# Designing a minibinder for a YCII-related domain-containing protein

The target is a YCII-related domain-containing protein from Actinomycetes.

Target sequence: MREWWFTLYPEARPTAEQSDRFCGSDVLASGEIGWEQDPNGVCFPCTVAAPSLEDAVTWAAHRLRQETGVHIARVEIEMKMFD

Starting binder: SRMRFTFEFSDGSSIVIERAEDSDIARVVLTDADGKEEPLLIPKEEARSLMDNIVDEAERGEIDVNLTVELFEGEDENGEPVDEETEEFRKRRN

Folding the sequences together gives this model.
Amino acid sequence: MREWWFTLYPEARPTAEQSDRFCGSDVLASGEIGWEQDPNGVCFPCTVAAPSLEDAVTWAAHRLRQETGVHIARVEIEMKMFD
Amino acid sequence: SRMRFTFEFSDGSSIVIERAEDSDIARVVLTDADGKEEPLLIPKEEARSLMDNIVDEAERGEIDVNLTVELFEGEDENGEPVDEETEEFRKRRN
């Protein structure tokens, strides 16, 4: 099963309550969905094993919404070079 | 909900793939470097294979592509009618 690397970008800046839910969730503990801040805002770097890119993105976006209520509007995919 | 995958190539061409989560059919729009669009419908398995192949080629350094993914929640689908009878039936059973 292939490992996918991508970043989820929220529709709106997460609220303090949503941020608290993320920090207390199993999502952070598993390491599959992270939390990152930069001058442009908050984003969620992901590393997900799935049979396809669509499956990986769907799972991560749905899991984040289920755990925190954050809605994702955009995804950026990291393309890795083969050795 | 539905997802839209946009692959943009260095020559200015693009491939846009859009599918609702519960659909077995994907809508694909091929746009050549001159901006000419060719829409088509393919099974989701073929769309998945197409995307996997593009990603594999990009990771091997064989092509230069930018991938953007957009997520749309709800029932707003461009170009496809919503099946209100099916949704109404589900509501009545509940």
């Amino acid at each position: 099963m292939r490992e996918w690397w991508f970043t989820l970008y929220p529709e709106a800046r997460p609220t303090a309550e949503q941020s608290d839910r993320f920090c207390g969730s199993d999502v952070l503990a598993s390491g599959e969905i992270g939390w990152e801040q930069d001058p442009n805002g908050v984003c969620f770097p992901c590393t997900v094993a799935a049979p396809s890119l669509e499956d990986a993105v769907t799972w991560a976006a749905h899991r984040l919404r289920q755990e925190t209520g954050v809605h994702i509007a955009r995804v950026e995919i990291e393309m890795k070079m083969f050795d | 909900s539905r997802m839209r995958f946009t692959f943009e190539f260095s020559d200015g061409s693009s491939i846009v793939i859009e599918r609702a989560e519960d659909s077995d059919i994907a809508r694909v729009v091929l746009t050549d470097a001159d901006g000419k669009e060719e829409p088509l419908l393919i099974p989701k398995e073929e769309a998945r294979s197409l995307m996997d192949n593009i990603v594999d080629e990009a990771e091997r350094g064989e092509i230069d592509v930018n991938l953007t993914v957009e997520l749309f929640e709800g029932e707003d689908e461009n170009g496809e009618p919503v099946d209100e009878e099916t949704e109404e039936f589900r509501k009545r059973r509940n």

Every structure and outcome here is a computer prediction, untested by experiment.

## The binder's helix and loops

In the starting design, our first lead, helix residue R48 forms salt bridges with target E54 and D55. Quick sanity check on R48H: predicted gain, loss, or wash?

Result: A large gain, and R48H joins the current lead. Histidine lies against target S52 and E54 and hydrogen bonds to E54, while binder D52 picks up target W4. A compact polar ring may fit here better than a long, flexible cation.

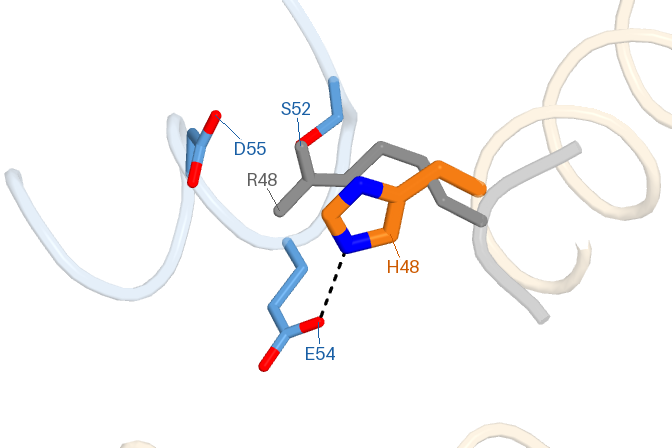
R48H beside target S52, E54 and D55, with the old side chain gray, the new one orange and target residues blue. Here and below, any dashes link polar atoms that lie close in one sampled model; the text counts only contacts that most of the models share.

Binder loop residue E21 hydrogen bonds to target H62. Is the E21D variant predicted to be the better binder?

Result: No, far worse. Aspartate has no steady partner, and packing against target T58, I72 and M79 thins elsewhere. The shorter side chain probably cannot reach H62.

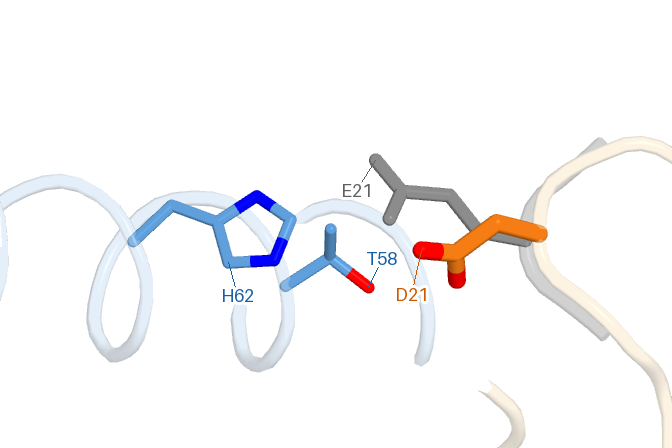
E21D with target T58 and H62.

G61, in the loop after the binder's helix, only grazes target M81. Is G61D predicted to bind more poorly than the current lead?

Result: Yes, much more poorly. Aspartate merely brushes target K80, and binder E21 loses its hydrogen bond. The loop may need glycine's backbone freedom.

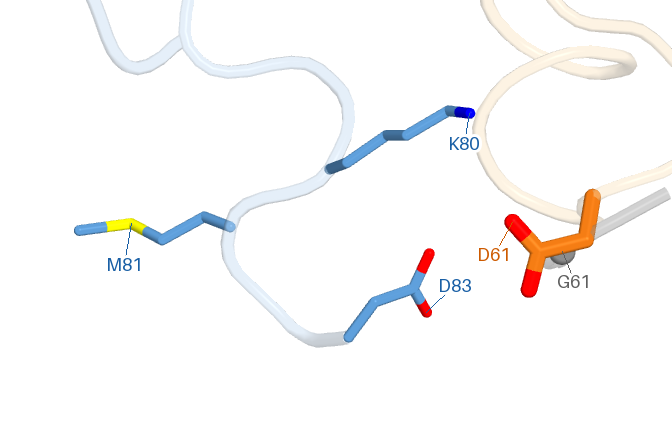
G61D near target K80, M81 and D83.

On the binder's helix, E59 forms a salt bridge with target R2 and rests against M79 and K80. Which direction does predicted binding move with E59S?

Result: Sharply downward. Serine only skims target R2, M79 and M81. Binder A58 gains contact with M79, but that apparently cannot replace glutamate's charge and reach.

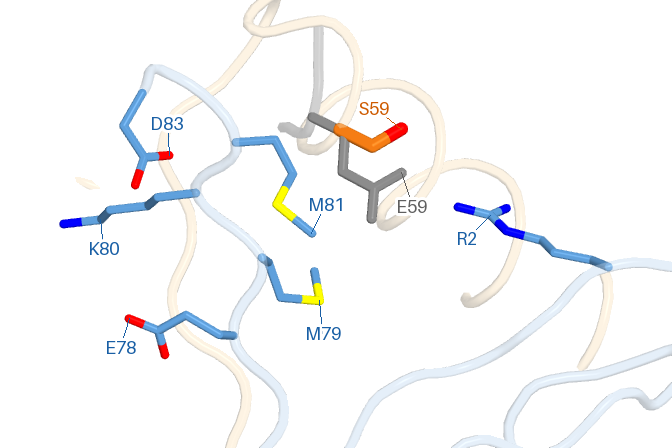
E59S with target R2, M79, K80 and their neighbors.

Binder loop residue E73 makes a salt bridge with target R65. With E73L, would you expect a stronger or weaker binder?

Result: Much weaker. Leucine touches R65 but cannot pair with its charge, which is the likely cost. The pose shifts, with binder V55 trading target M79 for L53 and I77.

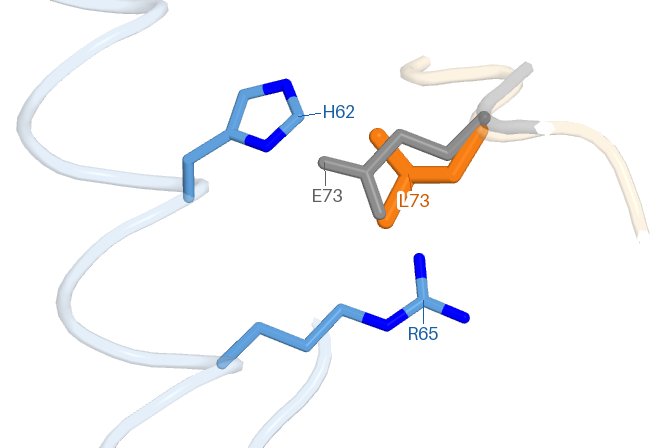
E73L near target H62 and R65, with the old binder laid onto the new pose.

Back to binder E59, which spans target R2, M79 and K80. Would E59D be expected to bind less well than the current lead?

Result: Yes, far less well. Aspartate keeps the R2 salt bridge but loses the packing on M79 and K80. Charge alone seems insufficient without glutamate's extra carbon.

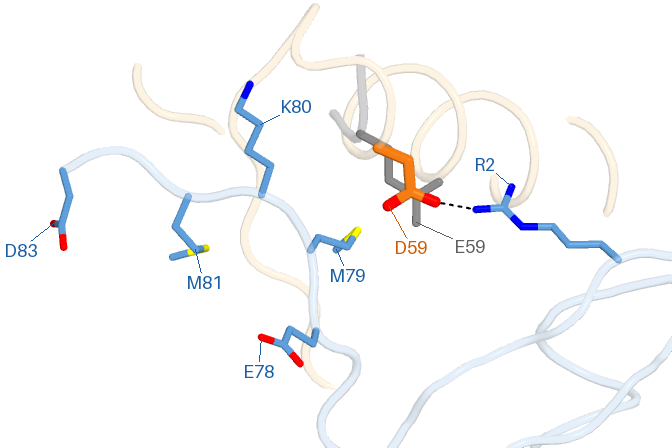
E59D with target R2, M79, K80 and their neighbors.

## The binder's strands and helix face

L67, on the binder's fifth strand, sits against target I77 and M79. Does L67Q come out as a predicted gain, loss, or wash?

Result: A loss. Glutamine keeps I77, but it loses M79, as do binder V55 and V65. A polar amide probably suits this hydrophobic cluster poorly.

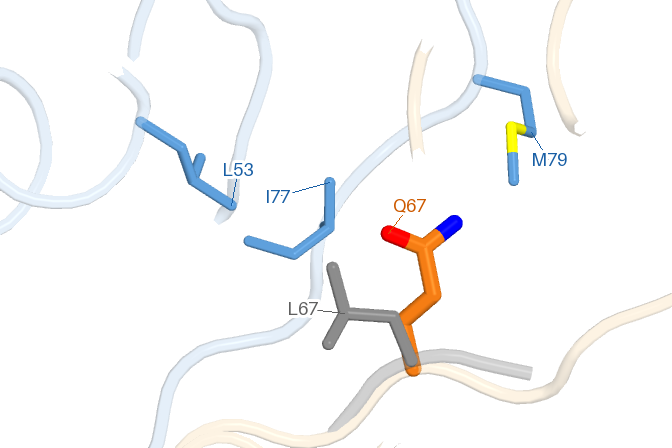
L67Q among target L53, I77 and M79.

Binder E59 still holds target R2, M79 and K80. Is E59W predicted to be the better binder?

Result: No, worse. Tryptophan reaches target W4, W5, I77 and M79 and hydrogen bonds to the E78 backbone. But the salt bridge goes, and binder V69 and L71 lose packing. The added surface may offset only part of that cost.

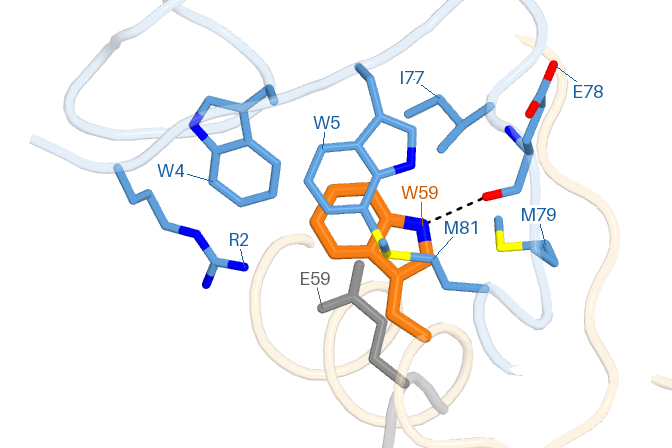
E59W with target R2, W4, W5, I77, E78, M79 and M81.

F5, on the binder's first strand, leans on target L53 and E54. Is F5Y a poorer binder in the model?

Result: Yes, far poorer. Tyrosine keeps both contacts and adds a hydrogen bond to E54, while binder M3 leaves target T58. The contacts don't readily explain so large a drop.

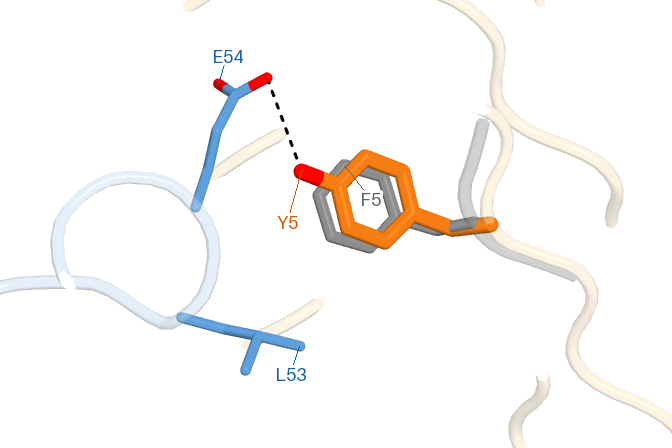
F5Y against target L53 and E54.

The binder's H48 nestles against target S52 and hydrogen bonds to E54. Which way does predicted binding move with H48K?

Result: Steeply downward. Lysine swaps those contacts for a salt bridge with target D55, and binder D52 loses target W4. Like the original arginine, it suggests that a close fit matters more here than positive charge.

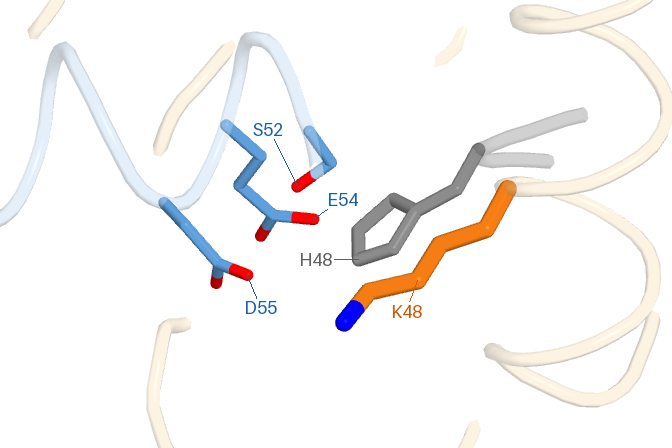
H48K beside target S52, E54 and D55.

## The fifth strand and surrounding positions

Binder loop residue E62 has no steady contact with the target. Would you expect E62L to make a stronger or weaker binder?

Result: Stronger, so the current lead now carries R48H and E62L. Leucine has no steady target contact either, so the interface offers no explanation. The effect may lie within the binder's own loop.

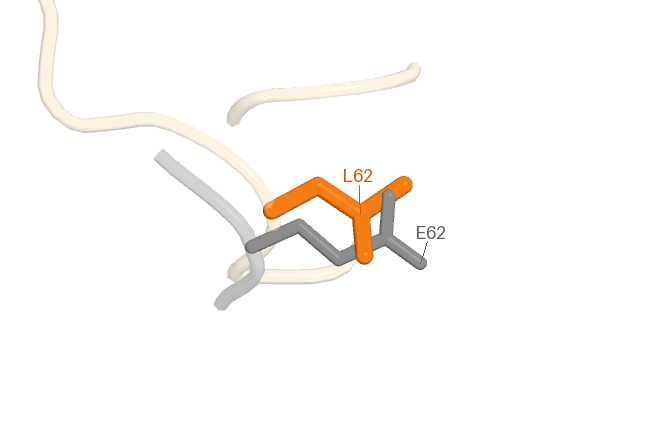
E62L, with no target residue close enough to be drawn.

Binder L67 again rests on target I77 and M79. Would L67R be expected to bind less well than the current lead?

Result: Yes, less well. Arginine touches I77 and hydrogen bonds to its backbone, but gives up M79. As with glutamine, a polar side chain seems mismatched to this greasy patch.

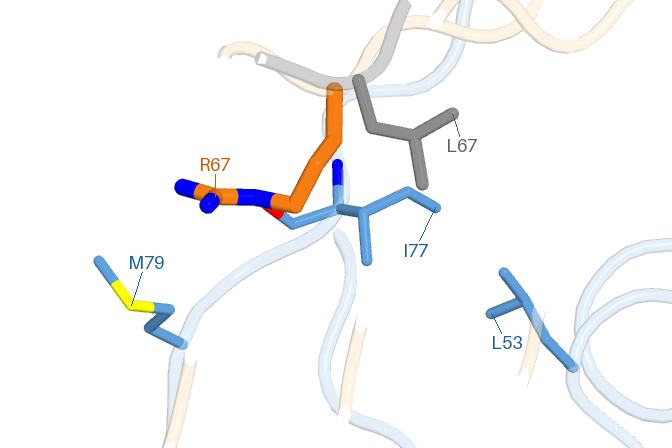
L67R among target L53, I77 and M79.

Binder E73 still pairs with target R65. On the updated lead, is E73L a predicted gain, loss, or wash?

Result: A large loss again. Leucine lies against target H62 and R65, the pose shifts, and binder V55 and E59 come off target M79. The missing charge pair may help anchor the binder's position.

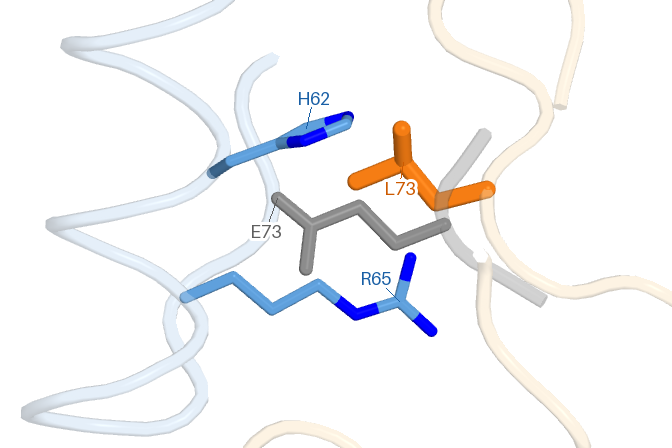
E73L near target H62 and R65, with the old binder superimposed on the new pose.

E70, on the binder's fifth strand, makes only glancing contact with target A73. Is E70T predicted to be the better binder?

Result: No, far worse. Threonine's contact is just as faint. Binder T68 gains target R74, while V55 and E59 lose target M79 and E21 loses its hydrogen bond. Nothing at position 70 itself explains these changes.

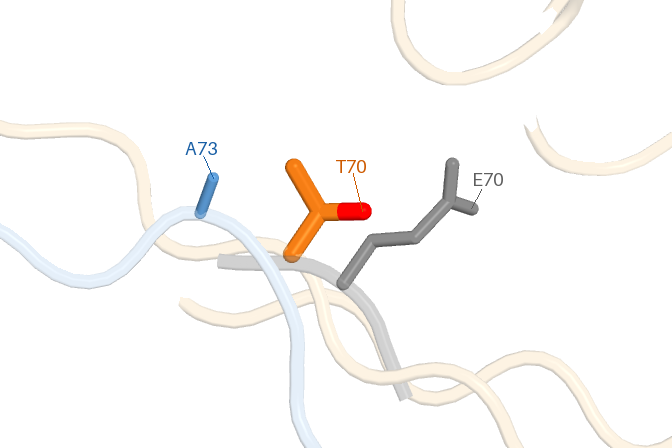
E70T near target A73.

This step returns to binder E73 and its salt bridge with target R65. Is E73D predicted to be a poorer binder?

Result: No, about equivalent, and the current lead keeps E73. Aspartate preserves the salt bridge and hydrogen bonds to target H71. Charge appears to matter more than length here.

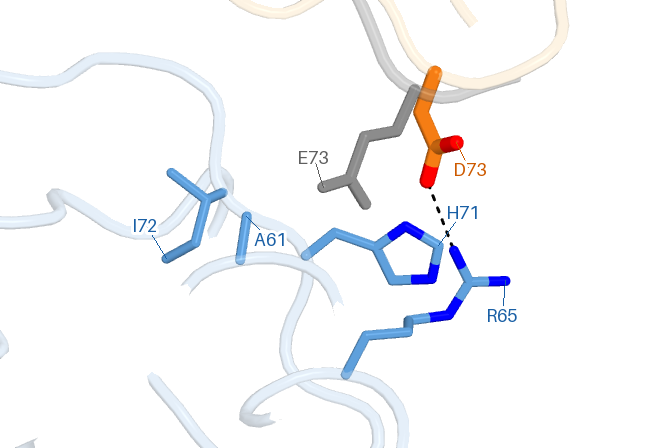
E73D with target A61, R65, H71 and I72.

Binder E73 therefore remains paired with target R65. Which direction does predicted binding move with E73F?

Result: Far downward. The ring lies on target H62 and R65, while binder E59 loses its hold on target M79 and the K80 backbone. Like leucine, phenylalanine apparently cannot stand in for an acid.

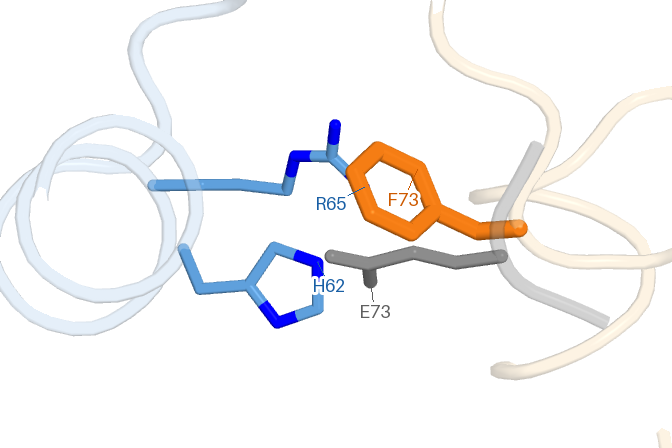
E73F near target H62 and R65, with the old binder laid onto the new pose.

Binder E21 both touches and hydrogen bonds to target H62. Would you expect E21L to be stronger or weaker?

Result: Much weaker. Leucine leaves H62 and only brushes target E54 and T58, and binder E59 slips off target K80. Together with E21D, this suggests the position favors both length and polarity.

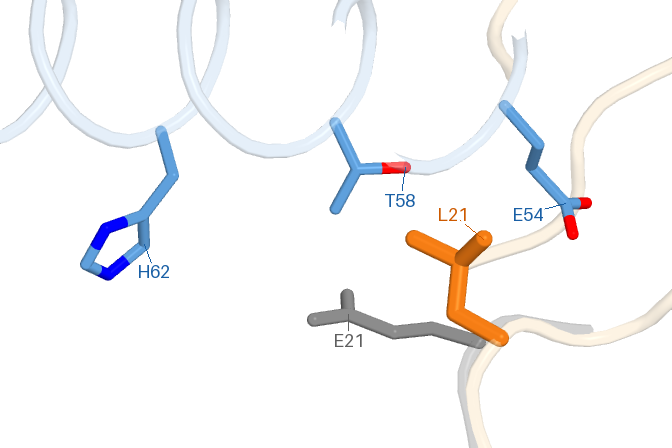
E21L near target E54, T58 and H62.

A58, on the binder's helix, lightly touches target M79 and M81. Would A58S be expected to bind less well?

Result: Yes, far less well. Serine does settle against M79, but binder D52 loses target S52 and the L53 backbone. Serine's weaker helix preference, or a hydroxyl beside methionine, could be responsible.

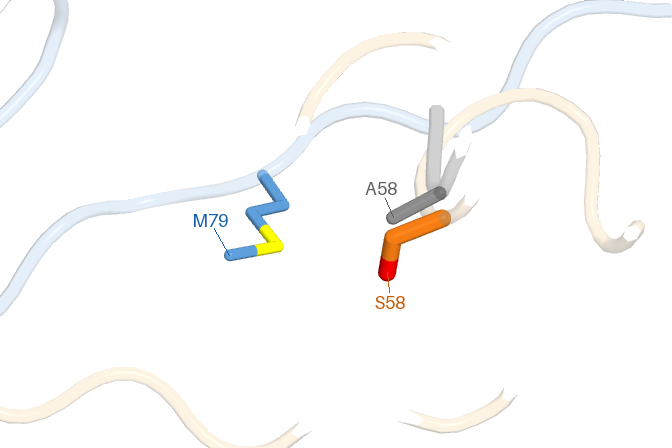
A58S against target M79.

Binder L67 still contacts target I77 and M79. Quick check on L67V: predicted gain, loss, or wash?

Result: A gain, and L67V joins the current lead. Valine keeps both contacts, and its backbone now hydrogen bonds to that of I77. Binder D56 gains a salt bridge with target R2 and A58 meets M79, although M3, E21 and V65 lose contacts. Valine is hydrophobic and favors strands, so it probably improves the pairing between the chains.

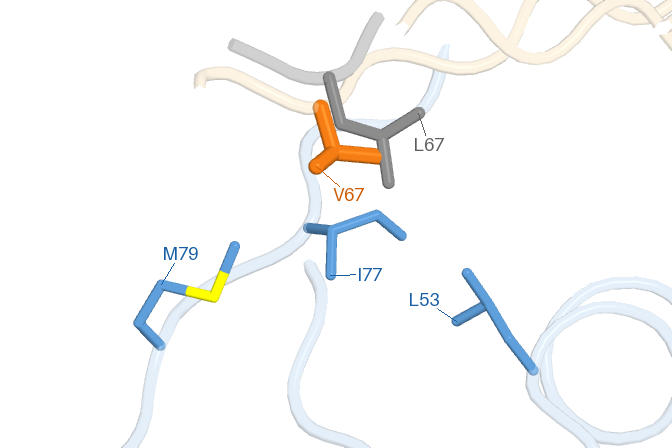
L67V among target L53, I77 and M79.

## What this target wants

The best design carries R48H, E62L and L67V, and is predicted to bind far better than the start, with a confidently modelled interface.

Final binder: SRMRFTFEFSDGSSIVIERAEDSDIARVVLTDADGKEEPLLIPKEEAHSLMDNIVDEAERGLIDVNVTVELFEGEDENGEPVDEETEEFRKRRN

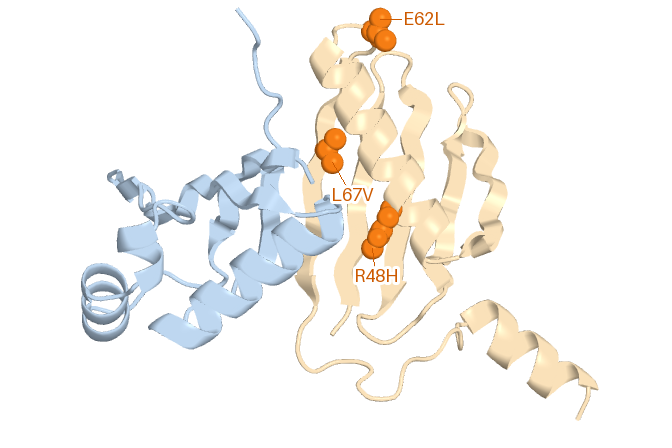
The final complex, with the target pale blue, the binder pale orange and side chains that differ from the start as orange spheres.

The predictions favor a binder strand whose V67, V69 and L71 pair backbone to backbone with target I77, V75 and A73. Position 67 does best with a compact hydrophobic side chain, and helix residues V55 and A58 join it in covering target M79.

Acids flank this strand. Binder D56 and E59 meet target R2, and position 59 favors glutamate, which supplies both charge and packing. Position 73 accepts either glutamate or aspartate opposite target R65.

Around target S52 to E54, the models favor histidine at binder position 48 and phenylalanine at 5, supported by R19 and D52, which were never varied. They also favor keeping binder E21, G61 and E70 and placing leucine at 62, though none has a steady target contact in the final model.

The predictions argue against long cations at binder position 48, polar side chains at 67, hydrophobic ones at 73, a shorter side chain at 59 and added hydroxyls at 5 or 58. A new hydrogen bond or a broader contact does not by itself make a better predicted binder.